# Fitting an antibody to a charged surface of a NUMOD4 protein

Lysine and arginine carry positive charges on long, partly nonpolar side chains, so a surface rich in them poses problems of both electrostatics and packing. The site considered here, on a NUMOD4 domain-containing protein from Bacillaceae, mixes these residues with glutamates and hydrophobic groups.

Target sequence: MMIEEQKRMIKGYEGLYEITESGRIYSLSRKRFKVRCNDEYGFHIVKLSKNGETTNHKVFDLWKKAFPNLSESSFKGAKEKIY

Starting antibody Fv: VH: QVQLVQSGAEVKKPGASVKVSCKGSGYTFSEYFMHWVRQAPGQRLEWIGEIYPQYSATKYNQKFKGRVTLTVDISASTAYMELSSLRSEDTAVYYCARGSMNEGGAFDIWGQGTLVTVSS VL: DVVMTQSPLSLPVTPGEPASISCRSSQSVVDEEGLSYLNWYLQKPGQSPQLLIYGASNRDSGVPDRFSGSGSGTDFTLKISRVEAEDVGVYYCMQMFSEELTFGQGTKVEIK

Folding the sequences together gives this model.
Amino acid sequence: MMIEEQKRMIKGYEGLYEITESGRIYSLSRKRFKVRCNDEYGFHIVKLSKNGETTNHKVFDLWKKAFPNLSESSFKGAKEKIY
Amino acid sequence: QVQLVQSGAEVKKPGASVKVSCKGSGYTFSEYFMHWVRQAPGQRLEWIGEIYPQYSATKYNQKFKGRVTLTVDISASTAYMELSSLRSEDTAVYYCARGSMNEGGAFDIWGQGTLVTVSS
Amino acid sequence: DVVMTQSPLSLPVTPGEPASISCRSSQSVVDEEGLSYLNWYLQKPGQSPQLLIYGASNRDSGVPDRFSGSGSGTDFTLKISRVEAEDVGVYYCMQMFSEELTFGQGTKVEIK
Repeated sequence: MMIEEQKRMIKGYEGLYEITESGRIYSLSRKRFKVRCNDEYGFHIVKLSKNGETTNHKVFDLWKKAFPNLSESSFKGAKEKIY
Repeated sequence: QVQLVQSGAEVKKPGASVKVSCKGSGYTFSEYFMHWVRQAPGQRLEWIGEIYPQYSATKYNQKFKGRVTLTVDISASTAYMELSSLRSEDTAVYYCARGSMNEGGAFDIWGQGTLVTVSS
Repeated sequence: DVVMTQSPLSLPVTPGEPASISCRSSQSVVDEEGLSYLNWYLQKPGQSPQLLIYGASNRDSGVPDRFSGSGSGTDFTLKISRVEAEDVGVYYCMQMFSEELTFGQGTKVEIK
């Protein structure tokens, strides 16, 4: 059973994708969360489709934009490495 | 506890309209698809359409296109299905059902059903 | 439209014996990520349908482990390892892959 958490729209993908407080990506066209391999927190990069075009996005960047006031510890996925 | 509670049975004449309500409780209403399904006596389940409450985004079974309208009132956590130009073959039990977010989707919570009888 | 065909349409069973229900889709109901958009519901006499299996093989919360789903592509099966009296009713498969969602005809399971 999935623990319910708030979802917000992803800017530029309004009506297409949403992101949760923990960083899960919901697809409205498929009516489900995007599949994650071997964990519930998802990948560092996600492919999002709009108008027949697919673009890679850093999940953490999408999350920060959707939840600017949440502590980074709320994000349960991979973050970009610091070089 | 998650529940969907529907409005009571309706008796209508051919050519009239019916509006069935479905009130959700125990979950964040705006974040789940709501589906409508009907079942005529002795027949299989038939999908009518869906609405995503947050955006009022709808999709309809082409069979009902032009006769069905799905709406929501998020503040009341209530979905509505309106079916117009009723005919005797629209006599059925009408269900609302919540769309799961699980892999492959599903209707994980169903209302109790609303009998709509269309007779002259 | 994706046509869903169930077999058998009527299934009398003896309590304690296994039961198996087939569902065939006219087109694949598997997406690009390999997920099957195939669900099973039970409608007990006088009740609303209830979810049993989602994604072809995953039991919904609270569904007994005697229920199992399998299959891929166009051929799917629901099995009940040992039928109990409370399992009587009509079983439906449903696909959610296409834009128009469709159900099978139903399989009526009853005690003989």

Numbering is sequential along each chain. All structures and binding outcomes are computed, and none is measured. Each mutant is built on and compared with the incumbent, the best design so far, and only improvements are carried forward.

## Heavy-chain Tyr55→Trp

Tyr55 rests against target Gly15, Glu18 and Leu28 and hydrogen-bonds to Glu18. The predicted effect of tryptophan on binding is strongly negative. No reliable binding geometry emerges, perhaps because the larger ring fits poorly and lacks tyrosine's hydroxyl.

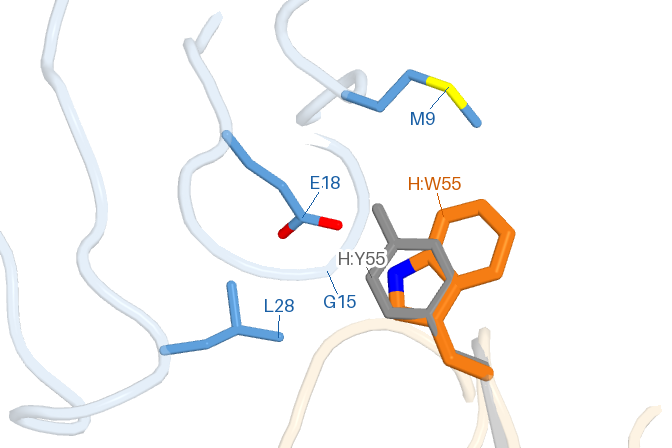
Heavy-chain Tyr55→Trp overlaid on the earlier pose, with the old side chain gray, the new one orange and target Met9, Gly15, Glu18 and Leu28 blue. The close-ups each come from a single predicted structure, whose polar contacts are dashed; the text goes by what most predictions agree on, which may be fewer bonds.

## Heavy-chain Ala57→Gln

Ala57 makes no consistent target contact. With glutamine, predicted binding improves, and this mutant becomes the incumbent. Gln57 hydrogen-bonds to the backbone of target Gly15, although heavy-chain His35 loses contact with target Lys31. The longer, polar side chain probably reaches a partner that alanine cannot.

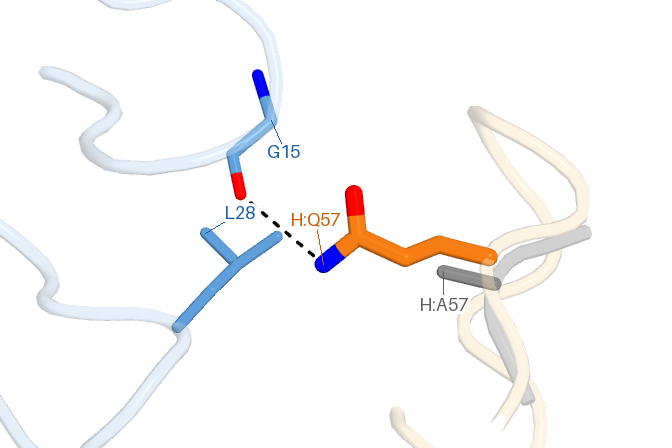
Heavy-chain Ala57→Gln with target Gly15 and Leu28.

## Light-chain Met96→Glu

Met96 grazes target Lys31. The modelled interaction with the glutamate mutant suffers greatly. The antibody docks differently, with a backbone hydrogen bond from Glu96 to target Arg30. A nearby lysine evidently does not guarantee a salt bridge.

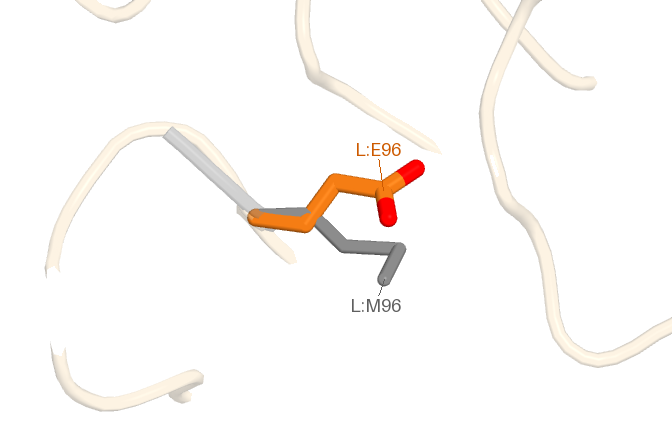
Light-chain Met96→Glu, with the old binder overlaid on the new pose.

## Heavy-chain Glu103→Trp

Glu103 has no stable partner on the target. The computed effect of tryptophan is strongly negative. The complex cannot be modelled with confidence, and the original contacts do not explain why.

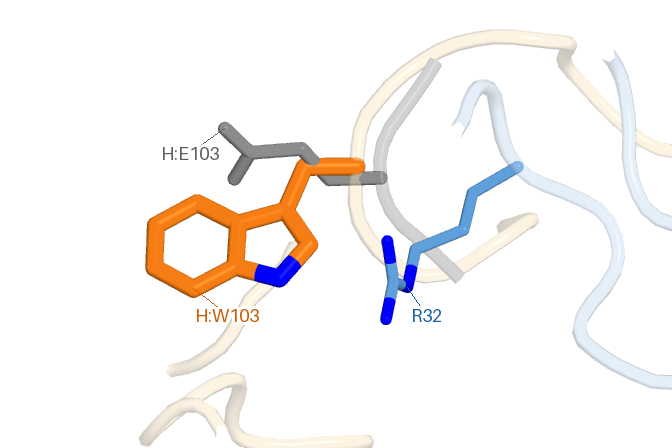
Heavy-chain Glu103→Trp overlaid on the earlier pose, with target Arg32.

## Heavy-chain Ser100→Asp

Ser100 makes only marginal contact with target Lys31. With aspartate, predicted binding deteriorates. The pose changes and Asp100 finds no lasting target partner, suggesting that a carboxylate is hard to accommodate here.

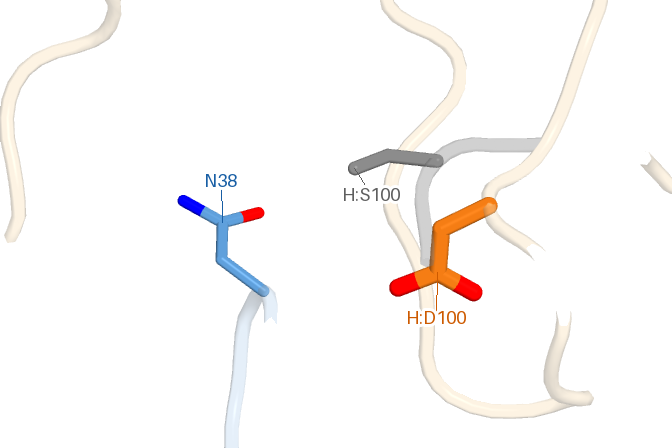
Heavy-chain Ser100→Asp with target Asn38, the old binder overlaid on the new pose.

## Heavy-chain Ser30→Lys

Ser30 forms no persistent target contact. The modelled interaction with the lysine mutant is essentially unaffected. Lys30 is equally unengaged, probably facing solvent, while heavy-chain Tyr32 loses its packing against target Glu4.

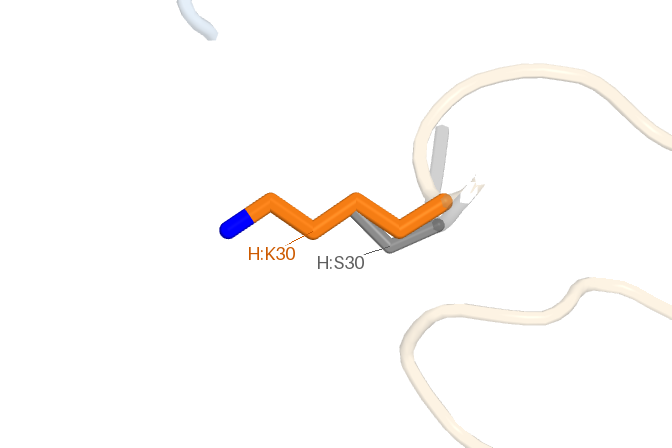
Close-up of heavy-chain Ser30→Lys.

## Heavy-chain Gly105→Leu

Gly105 shares a backbone-to-backbone hydrogen bond with target Lys31. The predicted effect of leucine is negative. In an altered pose, Leu105 lies against target Val35 instead. The added side chain may prevent the close backbone approach that glycine allows.

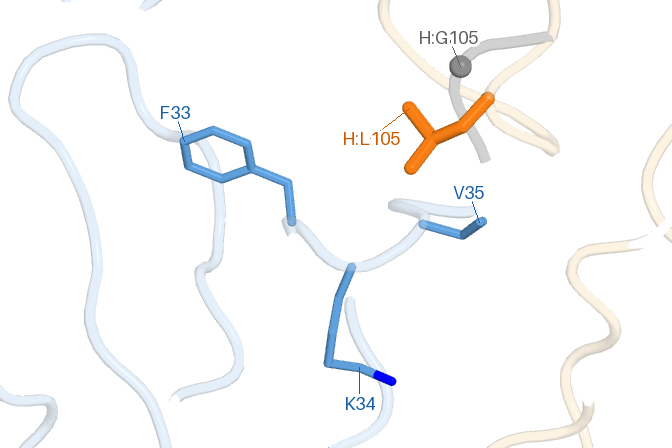
Heavy-chain Gly105→Leu with target Phe33, Lys34 and Val35, the old binder overlaid on the new pose.

## Heavy-chain Glu31→Leu

Glu31 packs against target Lys7 and shares two hydrogen bonds with it, one through each residue's backbone. With leucine, predicted binding improves, giving a new incumbent. Leu31 keeps the packing and its own backbone's bond and adds contact with target Glu4, while the light-chain Phe97 backbone gains a bond to target Arg30. Replacing a negative charge near Glu4 with nonpolar surface plausibly helps.

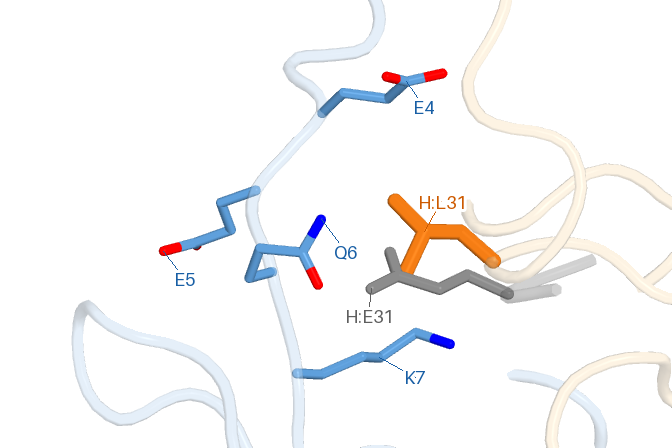
Heavy-chain Glu31→Leu with target Glu4, Glu5, Gln6 and Lys7.

## Heavy-chain Phe33→Arg

Heavy-chain Phe33 nestles against target Tyr26, Leu28 and Lys31. The modelled interaction with the arginine mutant suffers greatly. Arg33 still touches Lys31 and hydrogen-bonds to Tyr26 and the Leu28 backbone, while light-chain Phe97 loses its bond to target Arg30. These polar contacts apparently cannot replace aromatic packing.

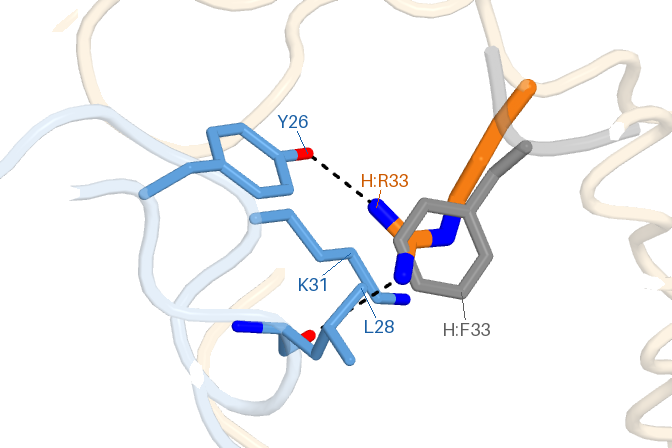
Heavy-chain Phe33→Arg with target Tyr26, Leu28 and Lys31.

## Heavy-chain Phe33→Trp

The same phenylalanine, against target Tyr26, Leu28 and Lys31, now becomes tryptophan. The predicted effect is neutral, so phenylalanine stays. Trp33 packs against Leu28 and Lys31, and heavy-chain Lys59 no longer sits near the like charge of target Lys31. Together, the two substitutions suggest a preference for an aromatic ring.

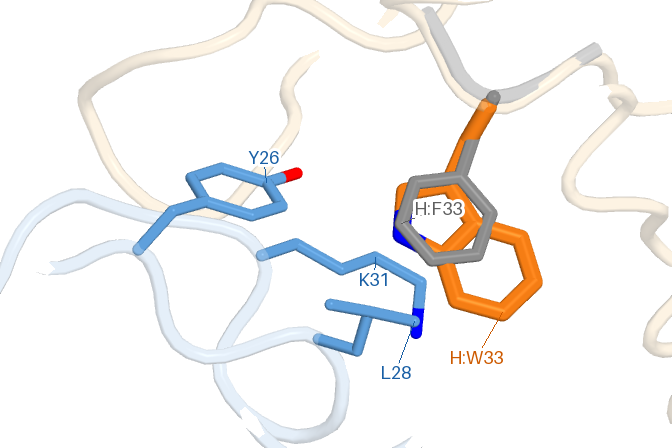
Heavy-chain Phe33→Trp with target Tyr26, Leu28 and Lys31.

## Heavy-chain Asn102→Glu

Asn102 hydrogen-bonds to target Arg24 and touches target Phe33. With glutamate, predicted binding holds steady. Glu102 keeps the Phe33 contact, reaches target Met2 and forms a salt bridge with Arg24, while heavy-chain Tyr55 gains a bond to the target Met9 backbone. The cost of desolvating the charge may cancel these gains.

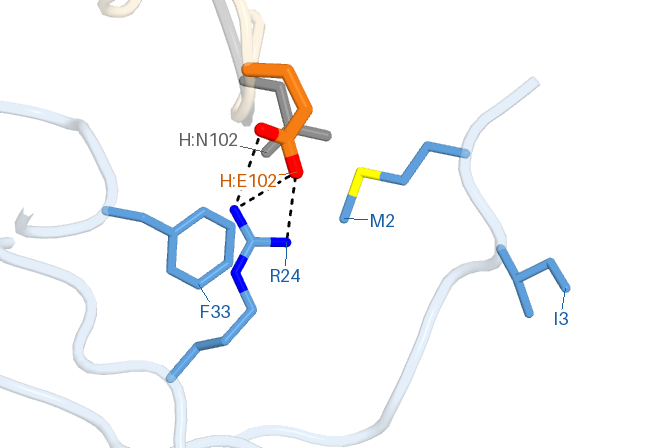
Heavy-chain Asn102→Glu with target Met2, Ile3, Arg24 and Phe33.

## Heavy-chain Gly104→Asp

Gly104 brushes target Arg30, Lys31 and Arg32. The modelled interaction with the aspartate mutant suffers greatly. The antibody shifts, leaving Asp104 only grazing target Val35. Glycine's small size or flexibility seems to matter more than charge complementarity.

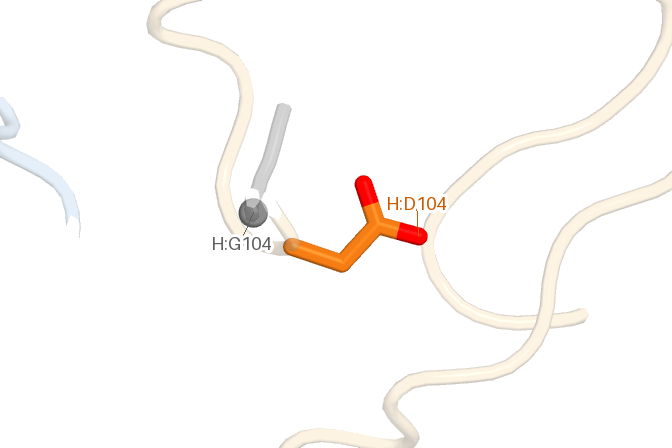
Heavy-chain Gly104→Asp, with the old binder overlaid on the new pose.

## Heavy-chain Tyr52→Asp

Tyr52 hydrogen-bonds to target Lys7 and Glu18 and lies against Glu18 and Leu28. The predicted effect of aspartate is strongly negative. No dependable pose results, probably because aspartate lacks the ring's reach and packing surface and would repel Glu18.

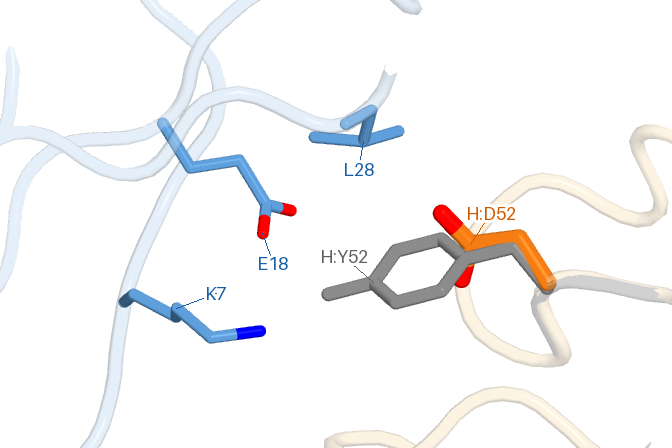
Heavy-chain Tyr52→Asp overlaid on the earlier pose, with target Lys7, Glu18 and Leu28.

## Heavy-chain Glu103→Arg and light-chain Leu35→Tyr

Heavy-chain Glu103 lacks a regular target contact, whereas light-chain Leu35 leans on target Arg32. With arginine and tyrosine in their respective places, predicted binding improves, and the double mutant becomes the incumbent.

Arg103 touches target Met2, Tyr35 retains the Arg32 contact, and heavy-chain Leu31 reaches target Gln6. Heavy-chain Met101 and Asn102 lose packing against target Tyr26 and Phe33 respectively, and light-chain Tyr37 loses its hydrogen bond to Arg32. Neither mutation can be credited alone, although position 103 may accommodate flexible arginine more readily than rigid tryptophan.

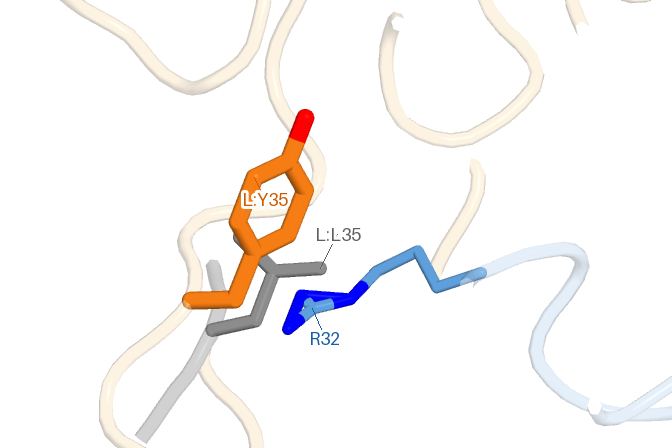
Light-chain Leu35→Tyr with target Arg32.

## Light-chain Tyr35→Arg

Tyr35 lies against target Arg32. The modelled interaction with the arginine mutant benefits, making it the incumbent. Although near the positive Arg32, Arg35 hydrogen-bonds to the target Phe33 backbone and packs against target Val35.

The backbones of heavy-chain Gly104 and light-chain Ser36 gain bonds to Arg32, and heavy-chain Glu50 gains packing against target Lys31. Heavy-chain Gly105 loses its bond to Lys31, and light-chain Glu33 its salt bridge with Arg32. The new hydrogen bonds plausibly outweigh these losses and the repulsion.

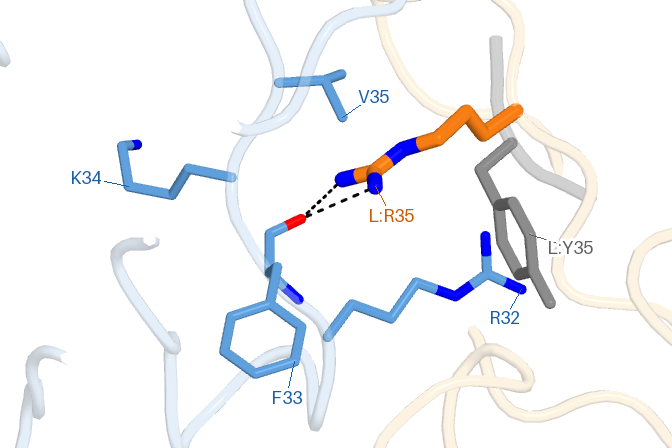
Light-chain Tyr35→Arg with target Arg32, Phe33, Lys34 and Val35.

## Light-chain Tyr37→Asp

Tyr37 packs against target Arg30 and Arg32. The predicted effect of aspartate is negative. Asp37 forms a salt bridge with Arg30, light-chain Asp31 with Arg32, and light-chain Glu33 with target Arg32 and Lys34. However, heavy-chain Gly104 and light-chain Ser36 lose their backbone bonds to Arg32. Those bonds and the ring's packing appear to be worth more than the added ion pairs.

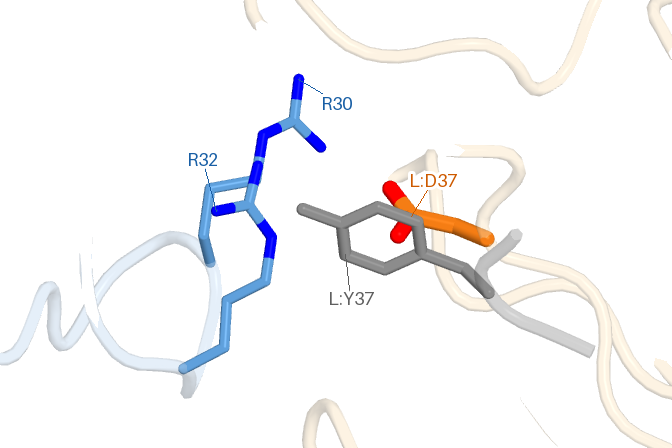
Light-chain Tyr37→Asp with target Arg30 and Arg32.

## Heavy-chain Met101→Arg

Met101 contacts target Glu5 and Phe33. With arginine, predicted binding deteriorates sharply. Arg101 bonds to the Glu5 backbone and packs against target Lys7, but sits near the positive charges of target Lys7 and Arg24. Light-chain Arg35 gains packing against target Arg32, while heavy-chain Leu31 loses contact with target Glu4. Repulsion and the lost packing against Phe33 probably dominate.

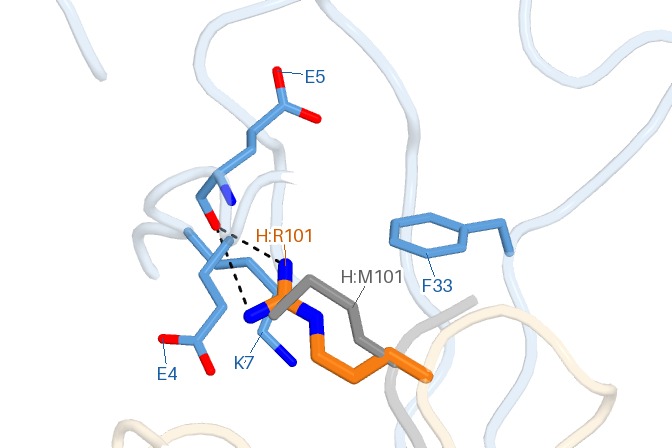
Heavy-chain Met101→Arg with target Glu4, Glu5, Lys7 and Phe33.

## The final design and the site's preferences

The best design is the light-chain Tyr35→Arg mutant. Relative to the start, it carries heavy-chain Glu31→Leu, Ala57→Gln and Glu103→Arg, and light-chain Leu35→Arg. Its predicted binding is far better, and its interface is modelled with confidence.

Final sequence: VH: QVQLVQSGAEVKKPGASVKVSCKGSGYTFSLYFMHWVRQAPGQRLEWIGEIYPQYSQTKYNQKFKGRVTLTVDISASTAYMELSSLRSEDTAVYYCARGSMNRGGAFDIWGQGTLVTVSS VL: DVVMTQSPLSLPVTPGEPASISCRSSQSVVDEEGRSYLNWYLQKPGQSPQLLIYGASNRDSGVPDRFSGSGSGTDFTLKISRVEAEDVGVYYCMQMFSEELTFGQGTKVEIK

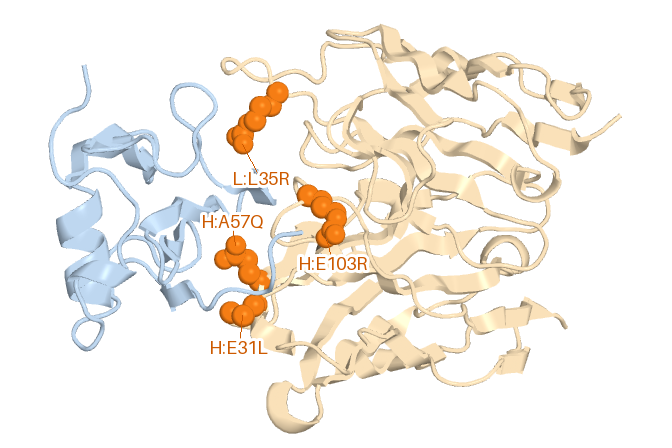
The final complex, with the target pale blue, the binder pale orange and side chains that differ from the start as orange spheres.

The predictions favor an aromatic cluster around target Leu28, with phenylalanine or tryptophan at heavy-chain 33 and tyrosines at heavy-chain 52 and 55, which also hydrogen-bond to target Glu18. Elsewhere in the heavy chain, they favor nonpolar side chains at 31 and 101, glutamine at 57 to reach the target backbone, and glycines at 104 and 105. Heavy-chain Glu50 pairs with target Lys31, although no mutant tests its contribution. In the light chain, they favor arginine at 35 to engage the target backbone and tyrosine at 37 to pack against the target's arginines.

The same predictions argue against replacing interface rings with charged groups, enlarging those glycines, placing tryptophan at heavy-chain 55 or 103, or putting arginine at heavy-chain 101. Basic as this surface is, no introduced acidic residue improves predicted binding, so close packing and backbone hydrogen bonds appear to be better guides than charge alone.